Scientist: A proline sits on a helix of our target, NrdH-redoxin from Planococcaceae, its rigid ring close to a stretch of polar loop. A 94-residue minibinder is meant to cover that site.

The target is: MKLDITIYSTSNCGYCELMKSFLQDQNLPYKEVHIGNDPDVAQFLMQKTGRLGAPQTSINGEWVLGYDPNTASRIINRFKRFS

The starting binder is: MKEKIKKMRKAAREVVRLVRKAIKKRPEYKGRIEPLKEHEDGSATYKVFMKGKEEPVTIVMDIDSEQAVKLFSIVIAKFIMPNLSKEEIKKLLQ

Predicted structure:
């Protein structure tokens, strides 16, 4: 199963940059969606995760909240093992 | 990192202040936002009460910028007052 990774980020977000660097170091392609000035994106995230903030990363529909490379690695490795 | 936590807590307090300002202007929506827990990483959990829901919605605020304060104040207020437009919400937050 291929990894479908989307990171939701805001401007001037140090932890967003750290999370993107983590994904880049793993050679994992990802989409970036800026929460920015879009209340619809923020509302979507609140409904999915209950969290207002960034980063939030979806990996094949499983969520990593904030900068959490350990949780991200665990999810990524699970999907790699079954692909 | 202590400076980032201070910014996060300041931002969360400002969101709460703005949302409560809007709530006071429209009491028919029966909105309330209450702190639940502050976390070591600077994020904070709140309960949001609104008309028509028996249980509050739990949210985690994880923000540290003025842009995020404005955006999330609108999102929370719109969640409490879903019949208002974004522009009406912005006026209530002023």
């Amino acid at each position: 199963m291929k990894l479908d990774i989307t990171i939701y980020s805001t401007s001037n977000c140090g932890y967003c940059e750290l999370m993107k660097s983590f994904l880049q170091d793993q050679n994992l392609p990802y989409k970036e969606v800026h929460i920015g000035n879009d209340p619809d994106v923020a509302q979507f995230l609140m409904q999915k995760t209950g969290r207002l903030g960034a980063p939030q990363t979806s990996i094949n529909g499983e969520w990593v909240l904030g900068y959490d490379p350990n949780t991200a690695s665990r999810i990524i490795n699970r999907f790699k093992r079954f692909s | 990192m202590k400076e980032k936590i201070k910014k996060m807590r300041k931002a969360a307090r400002e969101v709460v202040r703005l949302v409560r300002k809007a709530i006071k202007k429209r009491p028919e929506y029966k909105g309330r936002i209450e702190p639940l827990k502050e976390h070591e990483d600077g994020s904070a959990t709140y309960k949001v009460f609104m008309k028509g829901k028996e249980e509050p919605v739990t949210i985690v605020m994880d923000i540290d910028s003025e842009q995020a304060v404005k955006l999330f104040s609108i999102v929370i207020a719109k969640f409490i007052m879903p019949n208002l437009s974004k522009e009406e919400i912005k006026k209530l937050l002023q």

Colleague: All the binding effects here are outputs of a structure prediction model, as are the structures, and none is a laboratory measurement. The starting binder has no reliable placement on the target. Each variant is compared with the parent sequence, meaning the best binder so far.

Scientist: What does p.Lys86Phe do, in the binder's third helix?

Colleague: It is predicted to strengthen binding greatly. The binder now takes a defined position, with Phe86 against the target's Pro39. An aromatic face suits proline's nonpolar ring, which may help. This becomes the parent sequence.

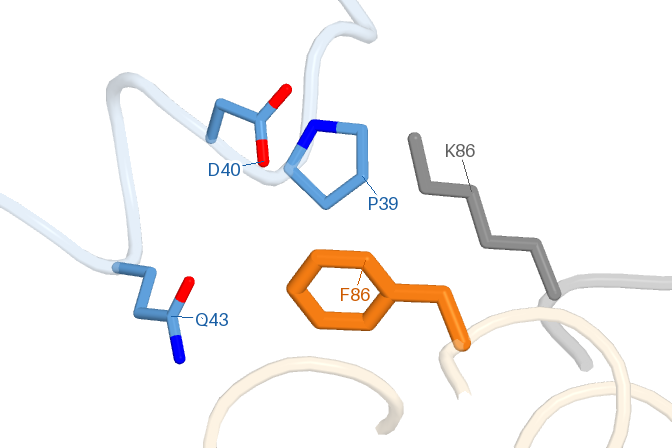
The p.Lys86Phe swap, with the old side chain gray, the new one orange, and target residues Pro39, Asp40 and Gln43 blue. These views use one predicted model apiece and draw its polar contacts as dashes; the text counts only contacts that most of the models share.

Scientist: And p.Val60Asn, in the third strand?

Colleague: Computed binding goes down. Both residues make backbone hydrogen bonds with the target's Gly50 and Leu52 and rest against its Arg51. Asparagine adds a hydrogen bond to Arg51, which perhaps fails to repay the loss of valine's particular fit.

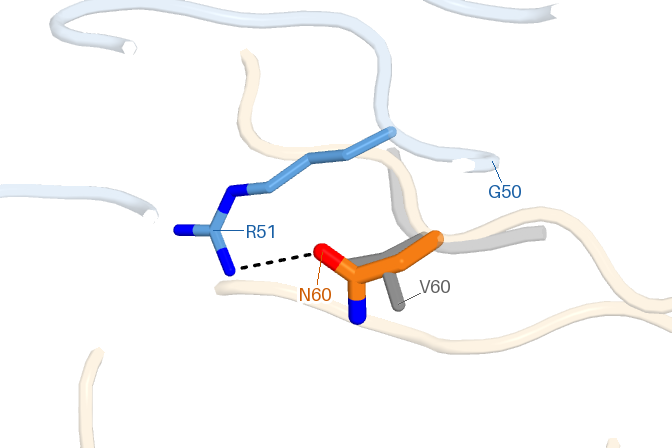
The p.Val60Asn swap beside target Gly50 and Arg51.

Scientist: What about p.Leu71Trp, in the second helix?

Colleague: A large predicted loss. Leucine lies against the target's Asn37, Pro39 and Ala42, whereas with tryptophan the binder cannot be placed reliably. The double ring is probably too bulky there.

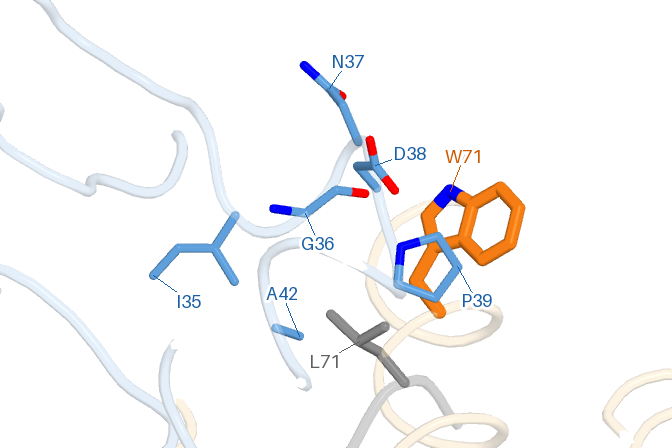
The p.Leu71Trp swap near target Asn37, Pro39 and Ala42.

Scientist: On the same helix, p.Ala68Leu?

Colleague: Computed binding goes up. Alanine has no consistent contact, while leucine reaches the target's Thr10, plausibly extending the buried surface. Leu68 joins Phe86 in the parent sequence.

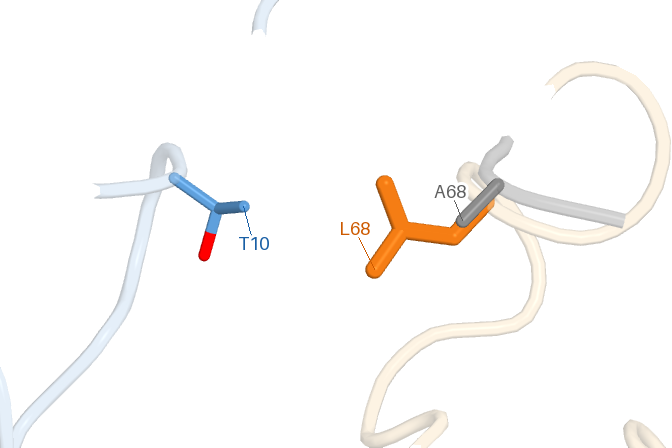
The p.Ala68Leu swap beside target Thr10.

Scientist: How does p.Phe72Tyr fare, one turn along?

Colleague: The modelled interaction gets much weaker. Phenylalanine meets the target's Leu52, and tyrosine keeps that contact while adding Ala42. Its hydroxyl may be costly to bury among these nonpolar groups.

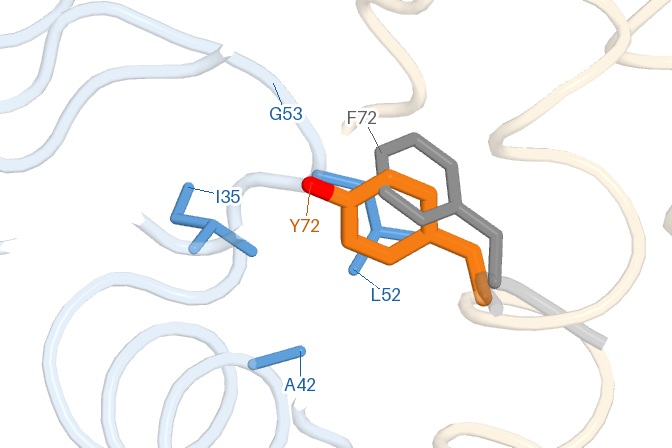
The p.Phe72Tyr swap with target Ile35, Ala42, Leu52 and Gly53.

Scientist: What happens with p.Leu71Lys?

Colleague: It is predicted to weaken binding sharply. Leucine's seat on the target's Asn37, Pro39 and Ala42 gives way to an uncertain binding arrangement. Taken with tryptophan, this suggests the spot needs both moderate size and nonpolar character.

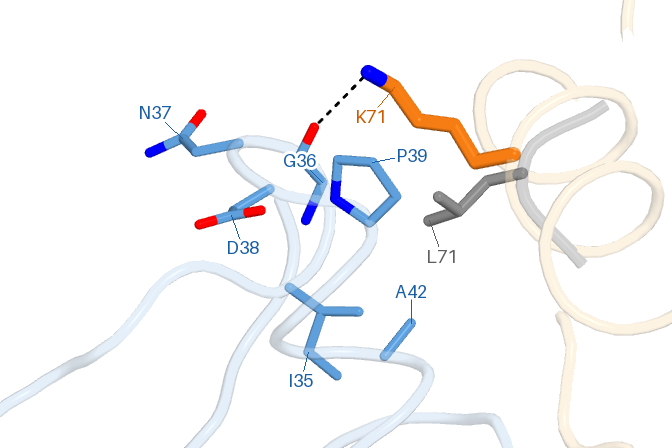
The p.Leu71Lys swap near target Asn37, Pro39 and Ala42.

Scientist: Back on the strand, p.Val60Ile?

Colleague: A predicted loss. The backbone bonds to the target's Gly50 and Leu52 persist, as does the contact with Arg51, which the binder's Asp62 now touches too. Those contacts don't explain the decline.

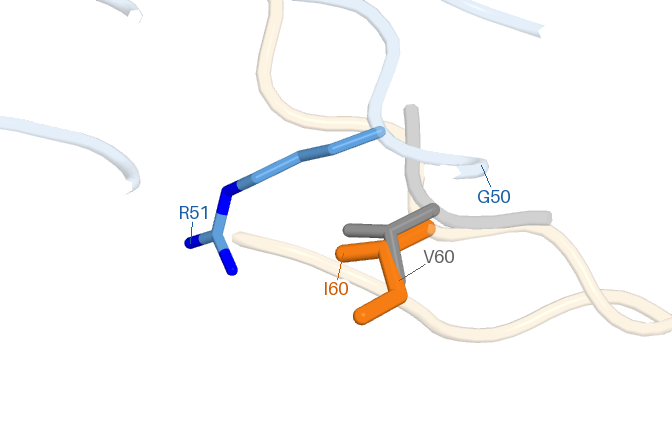
The p.Val60Ile swap beside target Gly50 and Arg51.

Scientist: What does the reversal p.Phe86Lys do?

Colleague: Computed binding is about unchanged. Lysine trades the contact with the target's Pro39 for a salt bridge to Asp40, while binder Leu71 gains target Asp38 and loses Ala42. With Leu68 present, the binder may depend less on the ring. The parent sequence keeps Phe86.

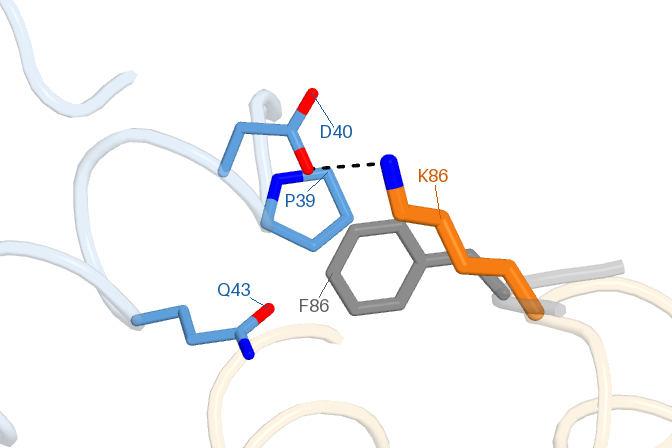
The p.Phe86Lys swap with target Pro39, Asp40 and Gln43.

Scientist: And p.Val75Met, in the second helix?

Colleague: Computed binding goes down steeply. Valine nestles among Pro39, Ala42, Gln43 and Met46 on the target's helix, and methionine leaves no dependable model of the complex. A longer side chain probably has no room where the helices meet.

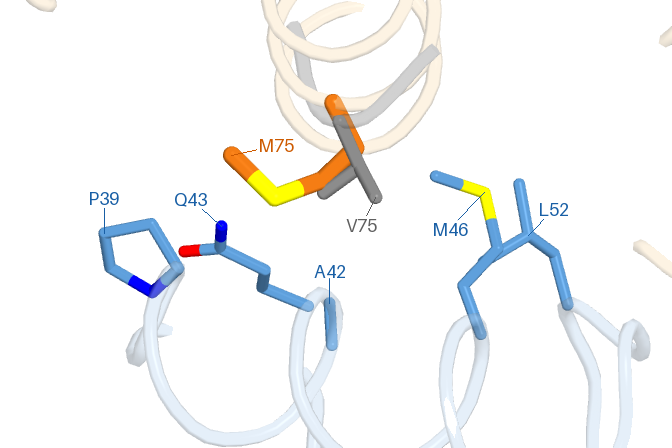
The p.Val75Met swap among target Pro39, Ala42, Gln43 and Met46.

Scientist: How about the isomer swap p.Leu68Ile?

Colleague: The modelled interaction gets weaker. Leucine sits against the target's Thr10, but isoleucine only grazes Thr10, Ile35 and Gly36. Branching nearer the backbone may loosen the fit, even though binder Asp64 gains a hydrogen bond to that threonine.

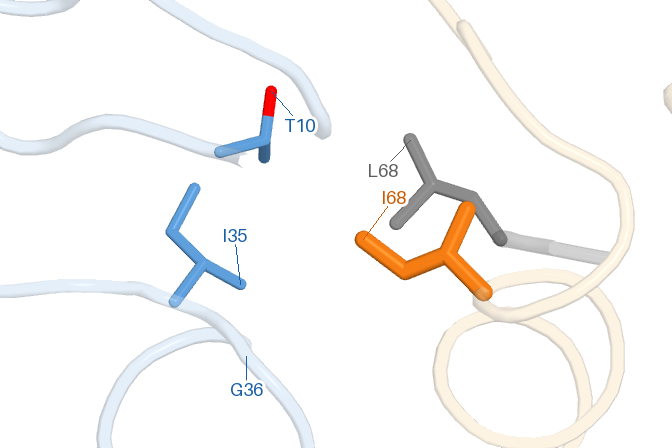
The p.Leu68Ile swap near target Thr10, Ile35 and Gly36.

Scientist: What of p.Ile59Lys + p.Lys78Gln, on the third strand and second helix?

Colleague: Together they give a large predicted loss. Lys59 keeps isoleucine's contact with the target's Met46 and adds Gly50, while Gln78 turns a faint touch on target Gln43 into a hydrogen bond. Binder Asp64 also bonds to target Thr10, and binder Phe72 reaches target Gly53. A charge against methionine could outweigh all that, but neither swap is isolated.

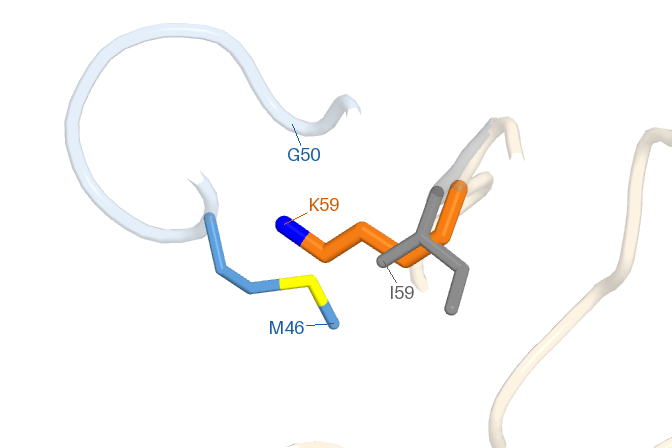
The p.Ile59Lys swap beside target Met46 and Gly50.

Scientist: And p.Lys78Glu alone?

Colleague: It is predicted to weaken binding. Either residue merely brushes the target's Gln43, so the contacts offer no explanation. The charge reversal might be unwelcome at a site that includes the target's Asp38 and Asp40.

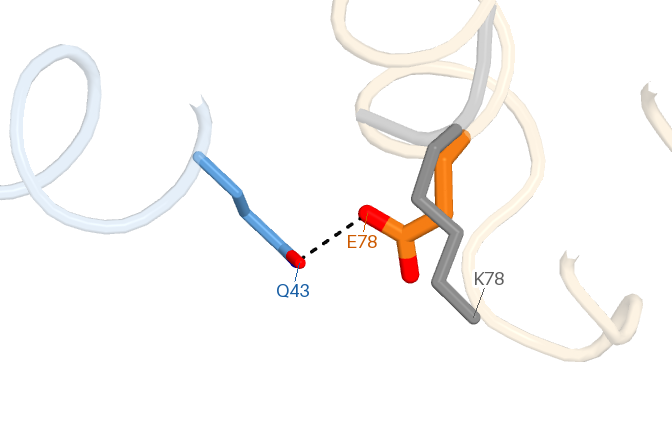
The p.Lys78Glu swap beside target Gln43.

Scientist: What comes of p.Phe79Tyr + p.Phe86Asn, in the second and third helices?

Colleague: Computed binding goes down. Position 79 still meets the target's Met46, and 86 its Pro39, while binder Leu71 and Phe72 gain target Asp38 and Gly53, respectively. Both swaps bring polar groups to nonpolar partners, a possible cost that can't be divided between them.

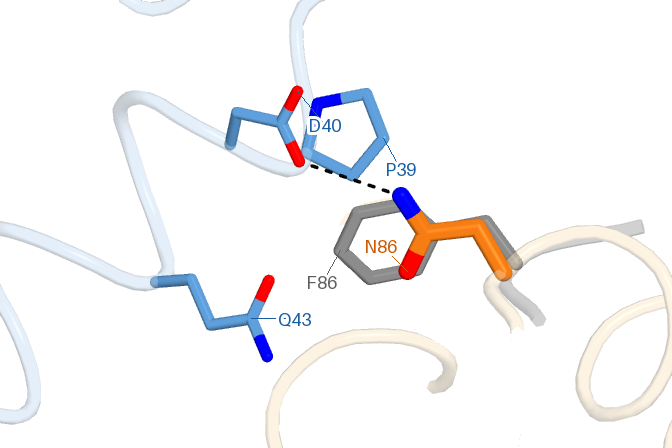
The p.Phe86Asn swap with target Pro39, Asp40 and Gln43.

Scientist: How does p.Phe86Met compare?

Colleague: The modelled interaction gets far weaker. Methionine still touches the target's Pro39, and binder Asp62 gains contact with target Arg51. Losing the aromatic ring can't be the whole reason, since lysine is tolerated, and the contacts leave this unexplained.

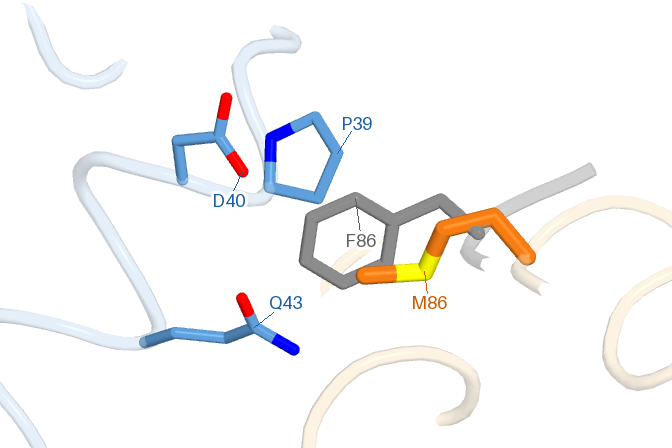
The p.Phe86Met swap with target Pro39, Asp40 and Gln43.

Scientist: What about p.Ile59Gln?

Colleague: A predicted loss. Glutamine stays against the target's Met46, and binder Leu71 and Phe72 again pick up target Asp38 and Gly53. Isoleucine, being nonpolar and branched near the backbone, probably suits both the methionine and its own strand better.

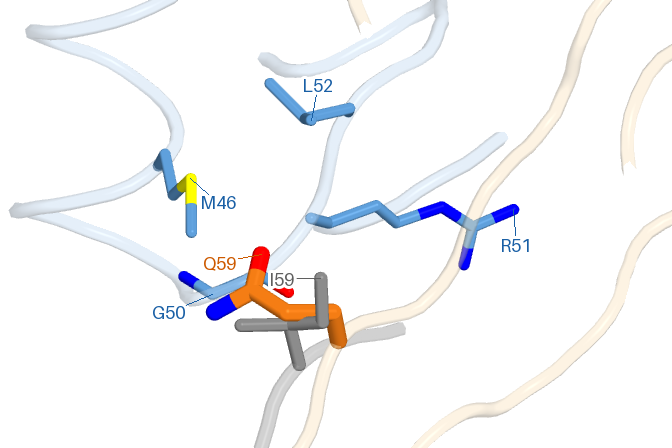
The p.Ile59Gln swap near target Met46, Gly50, Arg51 and Leu52.

Scientist: And p.Met61Val + p.Phe79Leu, on the third strand and second helix?

Colleague: The pair is predicted to strengthen binding. Val61, like methionine, only skims the target's Leu52, and Leu79 retains the contact with target Met46. Binder Asp62 now leans on target Arg51, and binder Phe72 on target Gly53. Smaller nonpolar side chains may let their neighbours settle closer, though neither swap can take the credit alone. Both enter the parent sequence.

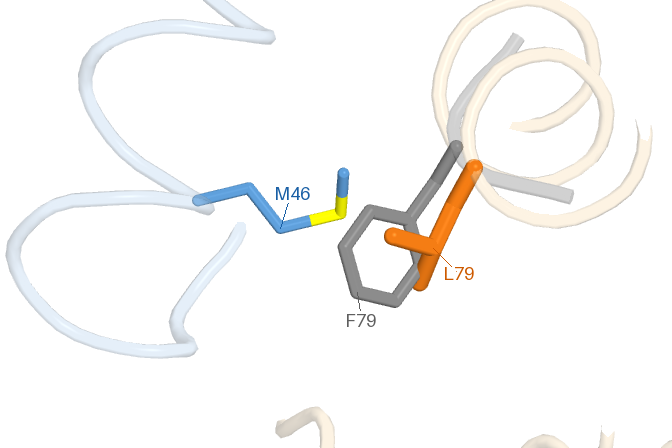
The p.Phe79Leu swap beside target Met46.

Scientist: From there, what does p.Val75Trp do?

Colleague: Computed binding goes down a long way. Valine's fit among the target's Pro39, Ala42, Gln43 and Met46 gives way to no trustworthy placement at all. As with methionine, crowding is the likely cause.

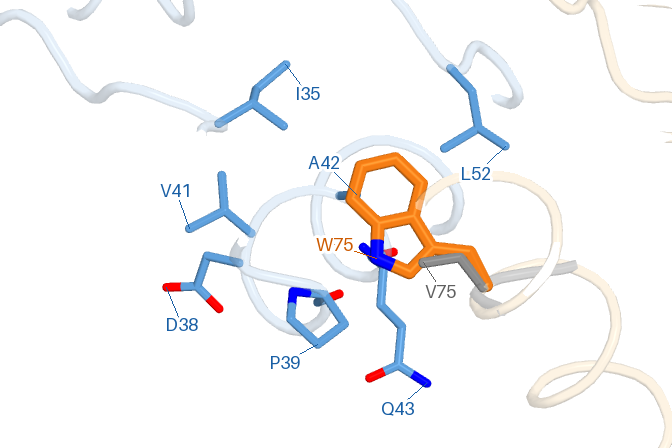
The p.Val75Trp variant laid onto the earlier design's pose, near target Pro39, Ala42, Gln43 and Leu52.

Scientist: And p.Val61Trp?

Colleague: A large predicted loss. Tryptophan makes fuller contact with the target's Leu52 than valine's light touch, so contact alone doesn't account for it. Its bulk may disturb the binder's own packing.

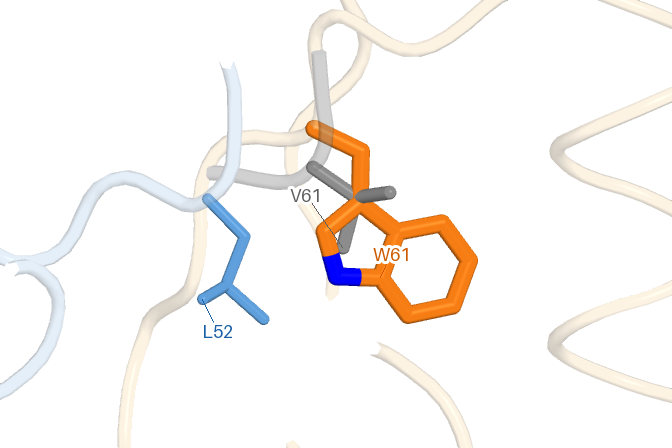
The p.Val61Trp swap beside target Leu52.

Scientist: What happens with p.Ile59Tyr?

Colleague: It is predicted to weaken binding greatly. Tyrosine keeps the target's Met46 and adds Gly50. Binder Gln67 gains a hydrogen bond to the backbone of target Gly36, and binder Phe72 shifts from target Gly53 to Ala42. The ring may push the interface into a poorer arrangement.

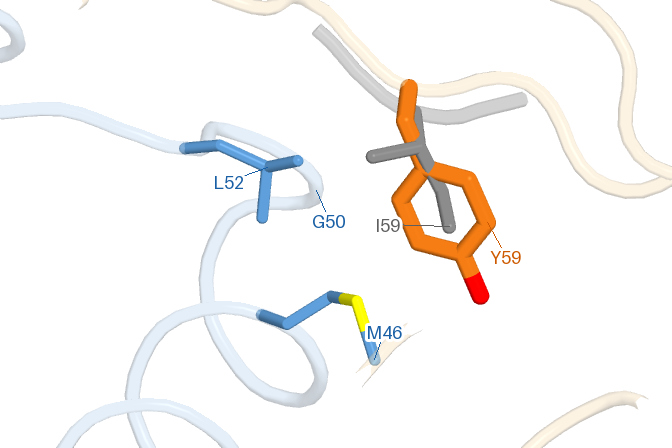
The p.Ile59Tyr swap near target Met46, Gly50 and Leu52.

Scientist: Which variant comes out best overall?

Colleague: The one carrying p.Met61Val + p.Ala68Leu + p.Phe79Leu + p.Lys86Phe. Its predicted binding is far stronger than the starting binder's, and its interface is modelled with confidence.

Its sequence is: MKEKIKKMRKAAREVVRLVRKAIKKRPEYKGRIEPLKEHEDGSATYKVFMKGKEEPVTIVVDIDSEQLVKLFSIVIAKLIMPNLSFEEIKKLLQ

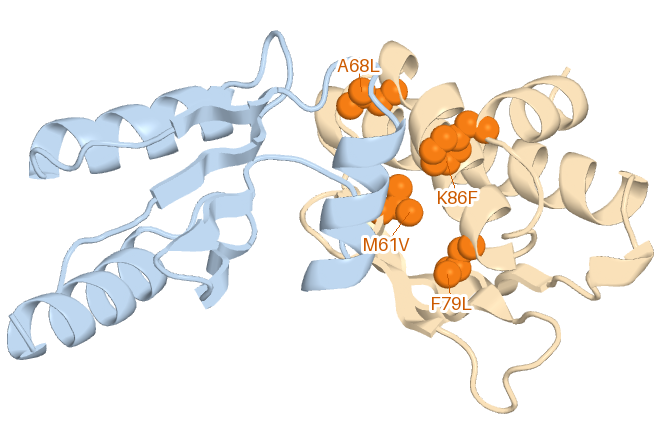
The whole final complex, with the target pale blue, the binder pale orange, and side chains that differ from the start as orange spheres.

Scientist: So what does this target want from a binder?

Colleague: The predictions favor a strand paired with the target's loop, next to a closely fitted nonpolar helix face. On the strand, binder Val60 makes backbone hydrogen bonds with target Gly50 and Leu52, and is preferred over asparagine or isoleucine. Binder Asp62 bonds to the backbone of that same leucine and forms a salt bridge with target Arg51.

Against the target's helix, they favor a small valine at binder position 75 and a medium, nonpolar leucine at 71, with binder Ile59 and Leu79 covering target Met46. Binder Phe72 and Ile76 lie on target Leu52, and leucine at 68 reaches target Thr10. Positions 62 and 76 are never varied, so their preferences remain open. Binder Phe86 suits target Pro39, although lysine does about as well in a variant carrying Leu68.

In the binder, the predictions argue against extra bulk at 61, 71 or 75, lysine at 71, polar or aromatic replacements at 59, a hydroxyl on the ring at 72, glutamate at 78 and methionine at 86. An added contact or hydrogen bond often accompanies weaker computed binding here, so they favor matching each side chain's size and shape to its place.